# Changing a minibinder against a transcriptional regulator

The target is a transcriptional regulator, or one domain of it: MGEETVDHKALAVCMIDISSDIRRKSLNETGLRPISNGVLEILRVVEGHPGVTVAEVAGRLGRQLSNVSSQLRELVAAGLVTRVKDASDKRYVSLHPTDESRRIKALLEDGWADAIIAASARLLPEEREQIAASLPALQRLASFLSEPEHVSGAAITAGAGTTPPGRNETSPAVPQ

The starting minibinder is: DMSKEELIKIAKRVAKAKNKEELLKLIKYIKKKNPRFGKYMKVFENLVKSSKSFKLIANLLVQVLRRLFRR

This is the structural model for those sequences.
């Protein structure tokens, strides 16, 4: 019924369903719960934005600072994130992924790709071509969606005219 | 080469590991039985050895094993 070239509601529902199914399939046969979604969300923000602070992570995720701090301590203890103090301002602590966390990210991404490969083999050849042709536009859309709207508004008010940050947030569709 | 059933069984044992020593033994066993996964298992072995928290690492390994298993 839409007169647009893209039915945005249908697109949004489809992308949510695909994301949920890719992630869920890793657990089907073991019956085991994954690590908490919140811990993985923090890891993805740090991997996508090396040098980010705890407050920035909390702001991007819309989560309480105390919750993020607690889960971040788990990531540091596990060796997946390191804290680096700024030499010029020791109150400023930046967060960086480790080589181990990058390798684990790559392994998880390979698994997501495998799920898509298996399903796409049942598509028509032209359907696969349509998906391939659309990927760059979808990657741009994902980058715009990951921008923190509230943080840029607050920064402009306090910082007298800084431009809003336009950073990609890590997402299942466009890993950075 | 481990079978699908063997991998599921090992993933359940990884999730239930009670300490770092048990988790390391399971990682080394997977590495021995599946040499082609050795590079991946080395990442987890290093993490467990240096980590103060092994439960997060065990849960990550379960997720990875499920993905490797699909092949």
């Amino acid at each position: 019924m839409g007169e647009e070239t893209v039915d945005h509601k249908a697109l949004a529902v489809c992308m949510i369903d695909i994301s949920s199914d890719i992630r869920r399939k890793s657990l089907n046969e073991t019956g085991l719960r994954p690590i908490s979604n919140g811990v993985l969300e923090i890891l993805r923000v740090v991997e996508g934005h090396p040098g980010v602070t705890v407050a920035e992570v909390a702001g991007r995720l819309g989560r309480q600072l105390s919750n993020v701090s607690s889960q971040l301590r788990e990531l540091v203890a596990a060796g997946l994130v390191t804290r680096v103090k700024d030499a010029s301002d020791k109150r400023y602590v930046s967060l960086h992924p480790t080589d181990e966390s990058r390798r684990i990210k790559a392994l998880l991404e390979d698994g997501w790709a495998d799920a898509i490969i298996a399903a796409s083999a049942r598509l028509l050849p032209e359907e696969r071509e349509q998906i391939a042709a659309s990927l760059p536009a979808l990657q741009r859309l994902a980058s715009f969606l990951s921008e923190p709207e509230h943080v840029s508004g607050a920064a402009i008010t306090a910082g007298a005219g800084t431009t809003p940050p336009g950073r990609n947030e890590t997402s299942p569709a466009v890993p950075q | 080469d481990m079978s699908k059933e063997e991998l599921i069984k090992i993933a359940k044992r990884v999730a239930k590991a009670k300490n770092k020593e048990e988790l390391l033994k399971l990682i080394k066993y997977i590495k021995k039985k599946n040499p082609r996964f050795g590079k991946y298992m080395k990442v987890f072995e290093n993490l467990v050895k240096s980590s103060k928290s092994f439960k997060l690492i065990a849960n990550l390994l379960v997720q990875v094993l499920r993905r490797l298993f699909r092949r």

Every structure here, and every verdict on whether a change helps binding, is computed rather than measured.

## 1. V43S, V64T and R71K

Does predicted binding rise after V43S, V64T and R71K? In the starting design, our first parent, Val43 rests against the target's Glu100, Arg103 and Ile104. Binder Val64 touches target Leu107, and binder Arg71 forms a salt bridge with target Asp114.

No, it is predicted to fall, so the parent stays. The variant cannot be placed reliably on the target. Making two valines polar may weaken hydrophobic packing, but no single change can be blamed.

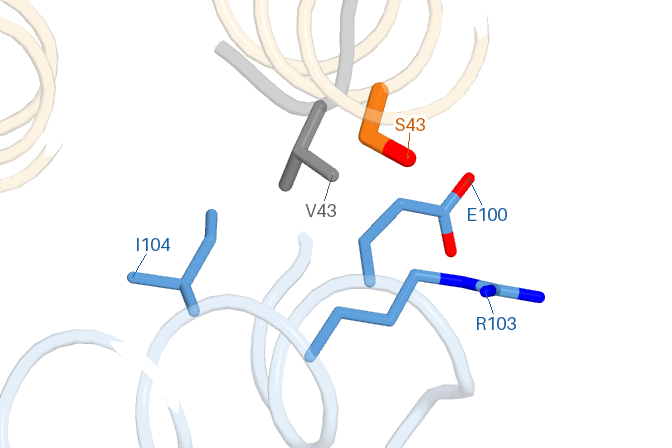
V43S, with the old side chain in gray, the new one in orange, and target Glu100, Arg103 and Ile104 in blue. Only one of the repeated predictions is pictured each time, with dashes for its possible hydrogen bonds; the description keeps to bonds found in a majority of the models.

## 2. I8E, L47P and S51A

How do I8E, L47P and S51A change predicted affinity? Binder Ile8 touches target Glu29, and Leu47 meets target Gly79, Leu80 and Glu100. Binder Ser51 touches target Ala78 and hydrogen-bonds to the backbone of target Ala77.

They probably leave modelled affinity unchanged, and are dropped. Glu8 has no steady partner, Pro47 touches target Glu100 and Ile104, and Ala51 keeps only target Ala78. Proline usually strains a helix, so this stretch seems forgiving.

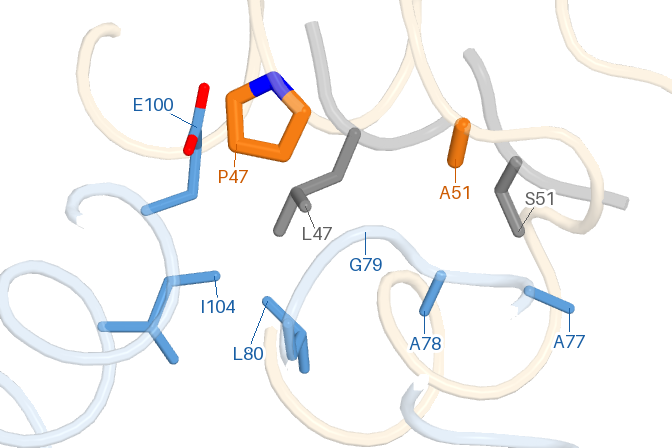
L47P and S51A near target Ala77, Ala78, Leu80, Glu100 and Ile104.

## 3. A15Q and L47A

Are A15Q and L47A positive, negative or null for predicted affinity? Binder Ala15 touches target Leu32, while Leu47 lies against target Gly79, Leu80 and Glu100.

Positive, the prediction says, and this variant becomes the parent. Gln15 keeps target Leu32 and reaches target Arg33, hydrogen-bonding to its backbone. Ala47 retains only target Glu100. Binder Ala11 and Lys12 now meet target Leu32, and Lys12 bonds to target Thr30's backbone. Better anchoring of the binder's first helix may outweigh contacts lost elsewhere.

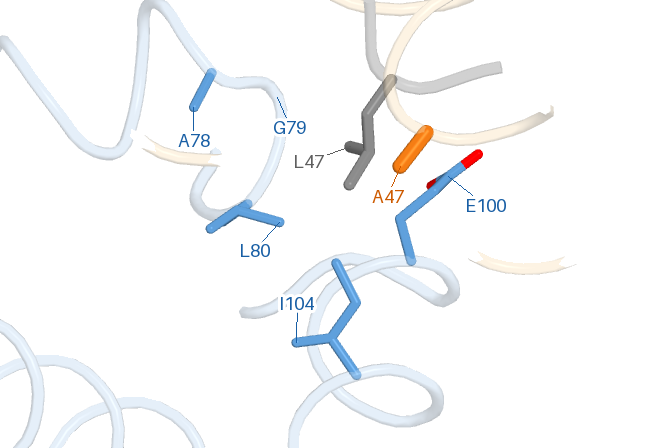
L47A beside target Gly79, Leu80 and Glu100.

## 4. L56I and R67H

Does modelled binding rise with L56I and R67H, both in the binder's fourth helix? Leu56 sits among target Ile35, Val39, Glu74, Leu75, Ala78 and Leu80. Binder Arg67 touches target Ile22, Arg23 and Gly111, bonding to Ile22's backbone.

Yes, it is predicted to rise, and both changes carry forward. Ile56 keeps target Val39, Glu74 and Leu75, His67 keeps target Gly111, and binder Gln63 gains target Leu108. The changed residues touch less than before, so contacts alone do not explain the gain.

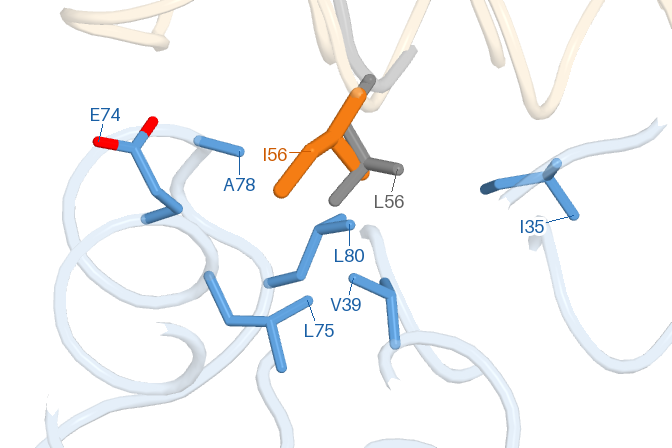
L56I among target Ile35, Val39, Glu74, Leu75, Ala78 and Leu80.

## 5. V43R and S51M

What do V43R and S51M do to predicted affinity? Val43, in the binder's third helix, leans on target Arg103 and Leu107. Ser51, in the binder's following loop, touches target Ala78.

They are expected to lower it sharply, and the parent stands. No dependable bound structure emerges. A new arginine could repel target Arg103, and methionine could crowd the loop.

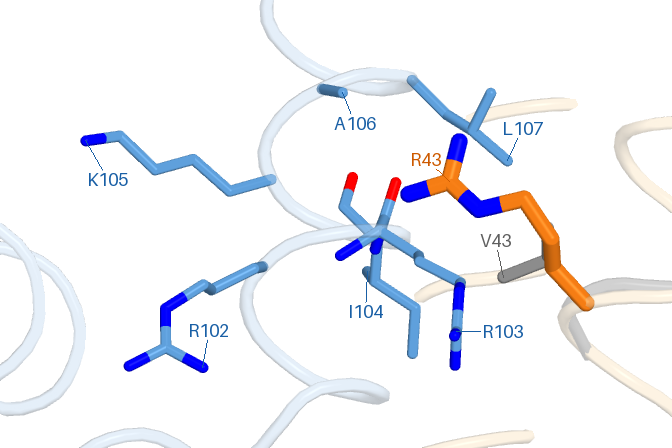
V43R laid onto the parent's pose, near target Arg103, Ile104 and Leu107.

## 6. S50K and R66L

Would you rate S50K and R66L positive, negative or null for computed affinity? Binder Ser50 only grazes target Glu100. Binder Arg66 touches target Leu27 and hydrogen-bonds to target Arg23's backbone.

Most likely positive, as computed, giving a new parent. Lys50 forms a salt bridge with target Glu100, and Leu66 settles against target Ser26, Leu27 and Leu32. Binder His67 also gains target Trp112. Either change could help, since one pairs opposite charges and the other brings leucines together.

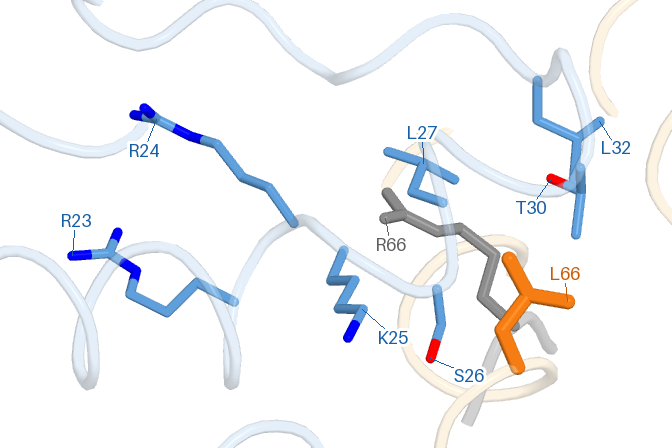
R66L with target Arg23, Ser26, Leu27 and Leu32.

## 7. S51A, N59D and L66Y

Is binding predicted to rise after S51A, N59D and L66Y? Binder Ser51 touches target Ala78, Asn59 touches target Ile35, and Leu66 covers target Ser26, Leu27 and Leu32.

Yes, modelled binding rises, and all three are kept. Ala51 stays on target Ala78. Asp59 keeps target Ile35 and adds a salt bridge to target Arg33. Tyr66 gives up target Leu32 but retains its other neighbours and hydrogen-bonds to target Ser26. The added polar pairings plausibly account for the gain.

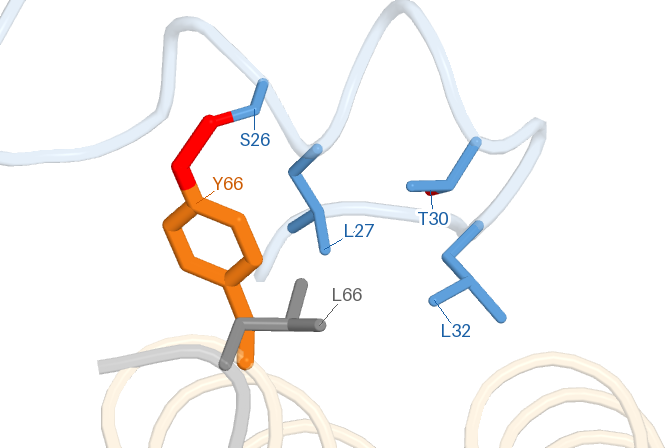
L66Y beside target Ser26, Leu27, Thr30 and Leu32.

## 8. K16N, K32E and I57L

How does computed affinity respond to K16N, K32E and I57L? Binder Lys16 and Lys32 have no lasting contact with the target, while Ile57 touches target Ala78.

It is predicted to stay about level, so the parent remains. Binder Asn16 and Glu32 also find no partner, and Leu57 shifts to target Leu80, apparently trading one hydrophobic contact for another.

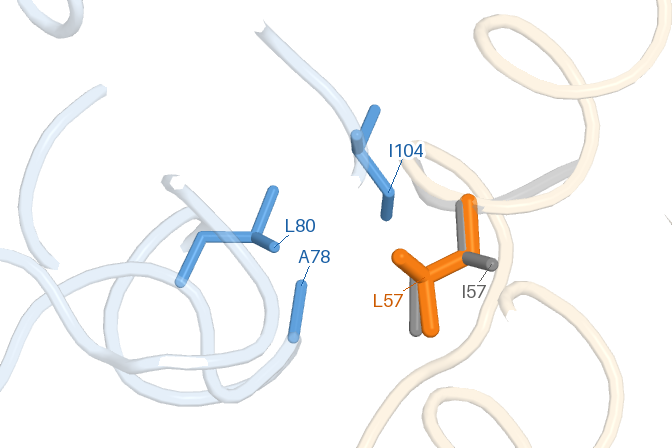
I57L near target Ala78, Leu80 and Ile104.

## 9. S53G and Q63F

Are S53G and Q63F a gain, a loss or neither for predicted affinity? Binder Ser53 rests on target Ala77, their backbones hydrogen-bonded. Binder Gln63 touches target Ile35 and Leu108 and bonds to target Arg23's backbone.

A predicted loss, and both are discarded. Gly53 keeps only its backbone bond. Phe63 adds target Trp112 but loses the bond to Arg23, and binder Tyr66 loses its bond to target Ser26. Extra aromatic contact may not repay lost hydrogen bonds and a floppier loop.

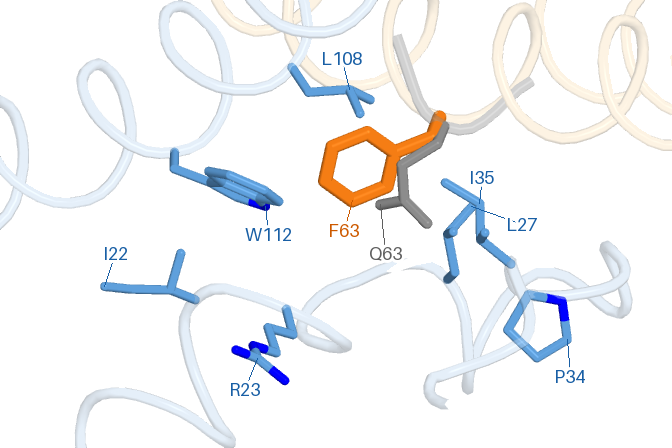
Q63F among target Arg23, Ile35, Leu108 and Trp112.

## 10. Q15E, I56M and R71M

Does computed binding rise after Q15E, I56M and R71M? Binder Gln15 touches target Arg33 and bonds to its backbone, Ile56 meets target Glu74 and Leu75, and Arg71 pairs with target Asp114.

No, predicted binding falls, and we keep the parent. Glu15 retains just the backbone bond, Met56 adds target Val39 and Leu80, and Met71 makes no stable contact. Binder Asp59 also loses its salt bridge to target Arg33. The broken charge pairs are a plausible cause.

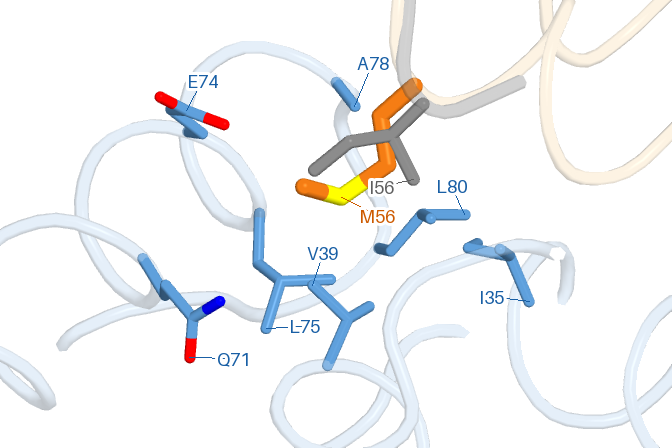
I56M against target Val39, Glu74, Leu75 and Leu80.

## 11. K52V and S53Y

How do K52V and S53Y affect modelled affinity? Both binder loop residues form backbone hydrogen bonds with target Ala77, and Ser53 also nestles against it.

They are expected to lower it, so neither is kept. The bonds survive, Val52 touches target Ala77, and Tyr53 reaches target Glu74 as well. These added contacts leave the decline unexplained.

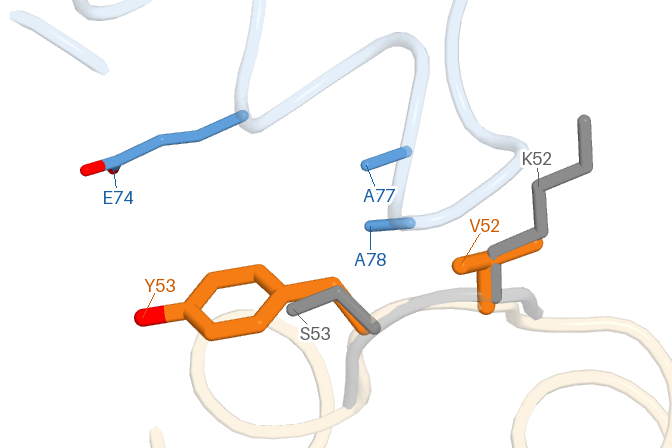
S53Y and K52V beside target Glu74, Ala77 and Ala78.

## 12. Y40E, V43I and I57L

Do Y40E, V43I and I57L rate as positive, negative or null for predicted affinity? Binder Tyr40 touches target Leu107, Val43 meets target Arg103 and Leu107, and Ile57 touches target Ala78.

Positive, by the prediction, and this variant is the new parent. Glu40 and Ile43 keep the same partners, while Leu57 moves to target Leu80. Since I57L was part of a neutral variant earlier, the other changes may matter more. Isoleucine could fill space better, and glutamate could suit the positive charge around target Arg103.

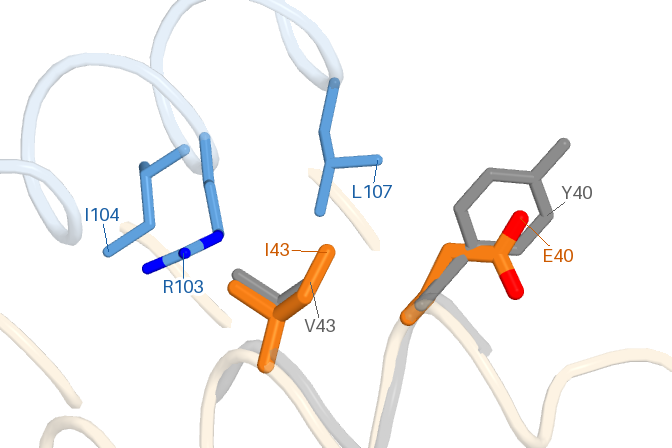
V43I and Y40E with target Arg103, Ile104 and Leu107.

## 13. K52L and V64W

Does predicted binding increase with K52L and V64W? Binder Lys52 touches target Ala77 and shares a backbone bond with it, while Val64 rests on target Leu107.

No, it is computed to drop, and the parent stays. Both new residues keep those contacts. Elsewhere, binder His67, Phe69 and Arg70 gain target Trp112, Leu32 and Asp21 respectively, but Tyr66 loses target Thr30 and its bond to target Ser26. The bulky tryptophan may shift how the fourth helix sits.

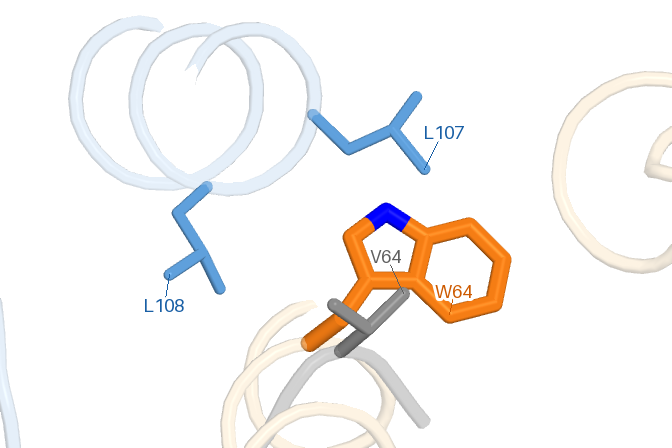
V64W next to target Leu107 and Leu108.

## 14. K42D and Y66N

How do K42D and Y66N change expected affinity? Binder Lys42 has no steady partner, whereas Tyr66 lies against target Ser26, Leu27 and Thr30 and hydrogen-bonds to Ser26.

They probably leave computed affinity as it is, and are not adopted. Asp42 is likewise unengaged. Asn66 touches target Ser26 and Leu27 without the bond, and binder Arg70 now presses on target Ser26. Tyrosine's ring and hydroxyl thus appear dispensable here.

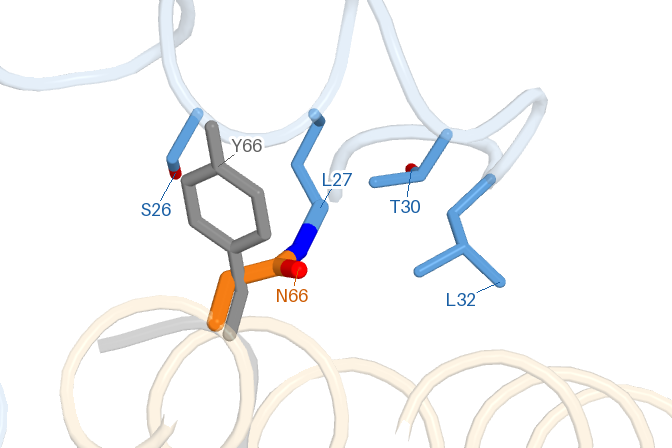
Y66N near target Ser26, Leu27, Thr30 and Leu32.

## 15. K12R, L60F and V64T

Are K12R, L60F and V64T positive, negative or null for modelled affinity? Binder Lys12 touches target Leu32 and bonds to target Thr30's backbone. Leu60 meets target Ile35 and Ile104, and Val64 meets target Leu107.

Null is the prediction, so the parent holds. Arg12 and Thr64 preserve their contacts. Phe60 additionally reaches target Val39, Leu40, Leu43, Leu80 and Leu108, while target Ile35 exchanges binder Asp59 for Gln63. This hydrophobic pocket seems to accept a ring without clearly rewarding it.

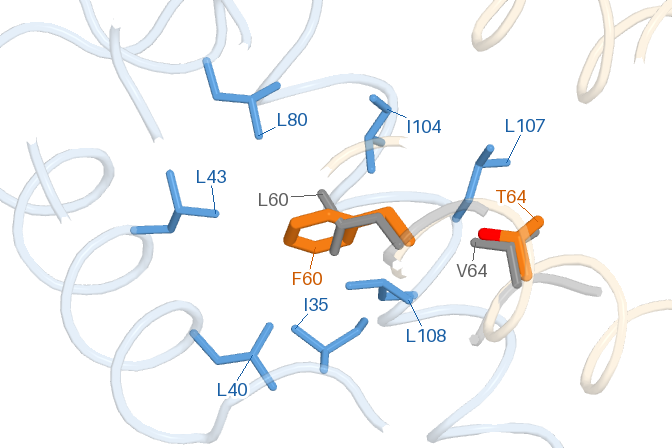
L60F and V64T among target Ile35, Leu40, Leu80, Ile104 and Leu107.

## 16. Q15D, F44Y and I56K

Is binding expected to rise after Q15D, F44Y and I56K? Binder Gln15 touches and hydrogen-bonds to target Arg33, Phe44 lies on target Ile104 and Leu107, and Ile56 meets target Glu74 and Leu75.

No, predicted binding falls steeply, and the changes are dropped. There is no trustworthy complex to inspect. A hydroxyl and a charge may be costly to bury against hydrophobic residues, and aspartate may be too short to replace glutamine.

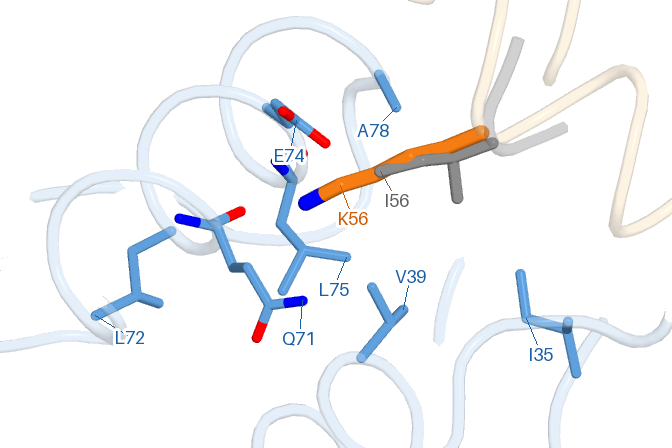
I56K laid onto the parent's pose, near target Val39, Glu74 and Leu75.

## 17. E40Y and H67R

What happens to predicted affinity when E40Y and H67R restore two starting residues? Binder Glu40 touches target Leu107, and His67 touches target Gly111.

It is modelled as lower, so the parent remains. Both contacts persist, Arg67 adds a bond to target Gly111's backbone, and binder Leu60 gains target Leu108. However, binder Asp59 loses target Ile35, and Tyr66 loses its bond to target Ser26. The longer arginine may nudge the helix, or glutamate's charge may be missed.

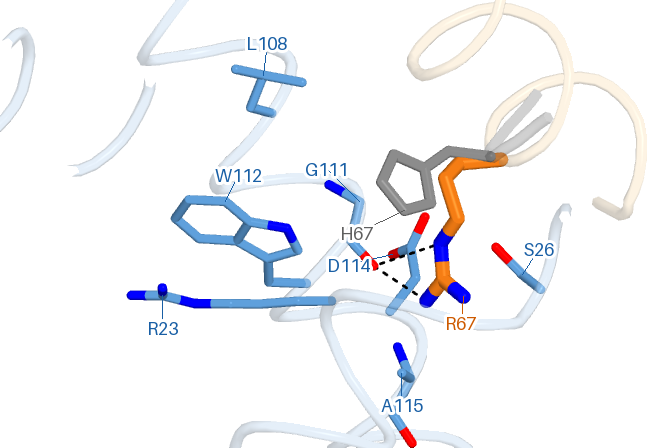
H67R with target Ser26, Leu108, Gly111 and Trp112.

## 18. K52L and Y66V

Would you call K52L and Y66V positive, negative or null for predicted affinity? Binder Lys52 touches target Ala77, their backbones bonded. Binder Tyr66 covers target Ser26, Leu27 and Thr30, bonding to Ser26.

Most likely null, as modelled, and neither is carried forward. Leu52 preserves the loop's contacts, and Val66 keeps target Ser26 and Leu27 without a hydrogen bond. Modest packing seems enough there. The tolerance of K52L also points to tryptophan as the likelier problem in variant 13.

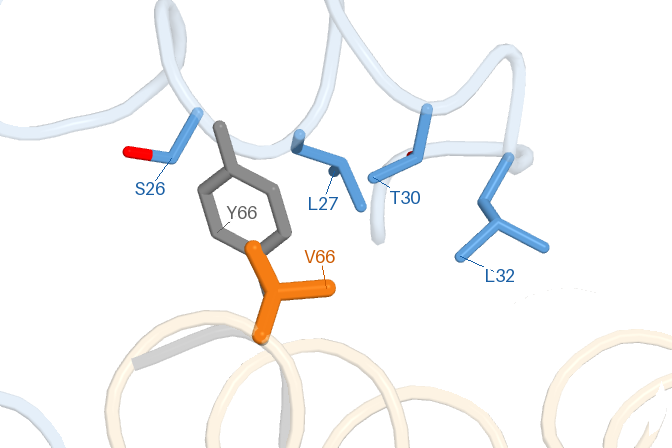
Y66V beside target Ser26, Leu27, Thr30 and Leu32.

## What this target wants from a binder

The best design is variant 12, predicted to bind far better than the start. It carries A15Q, Y40E, V43I, L47A, S50K, S51A, L56I, I57L, N59D, R66Y and R67H.

Its sequence is: DMSKEELIKIAKRVQKAKNKEELLKLIKYIKKKNPRFGKEMKIFENAVKKAKSFKILADLLVQVLYHLFRR

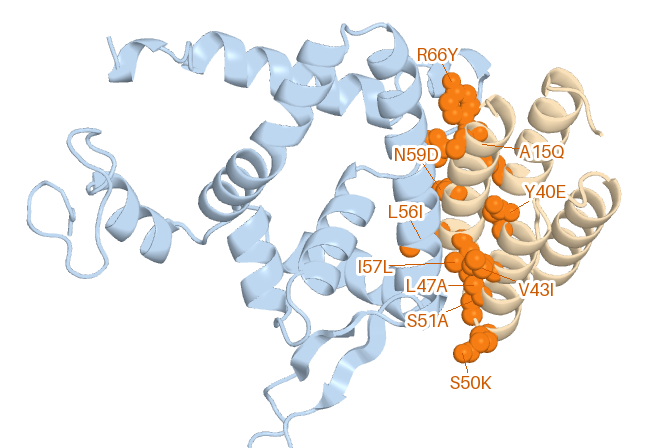
The final complex, with the target in pale blue, the binder in pale orange, and side chains that differ from the start as orange spheres.

Because the changes come in groups, preferences at single positions are inferences. The predictions favor a hydrophobic centre, with binder Ile43, Phe44 and Val64 around target Leu107, and binder Ile56, Leu57 and Leu60 across target Leu75, Leu80, Ile35 and Ile104.

Around that centre, they favor complementary charges: binder Lys50, Asp59 and Arg71 facing target Glu100, Arg33 and Asp114 respectively. The target's backbone offers further hydrogen bonds, at Thr30 for binder Lys12, at Arg33 for binder Gln15, and at Ala77 for the binder's loop at 52 and 53. The favored binder also has alanines at 47 and 51, glutamate at 40 and histidine at 67, while position 66 accepts tyrosine, asparagine or valine.

The predictions disfavor variants with serine or arginine at binder position 43, lysine or methionine at 56, an acid at 15, tyrosine at 44, glycine or tyrosine at 53, or large aromatics at 63 and 64. Adding bulk merely to touch more of this target does not reliably improve predicted binding.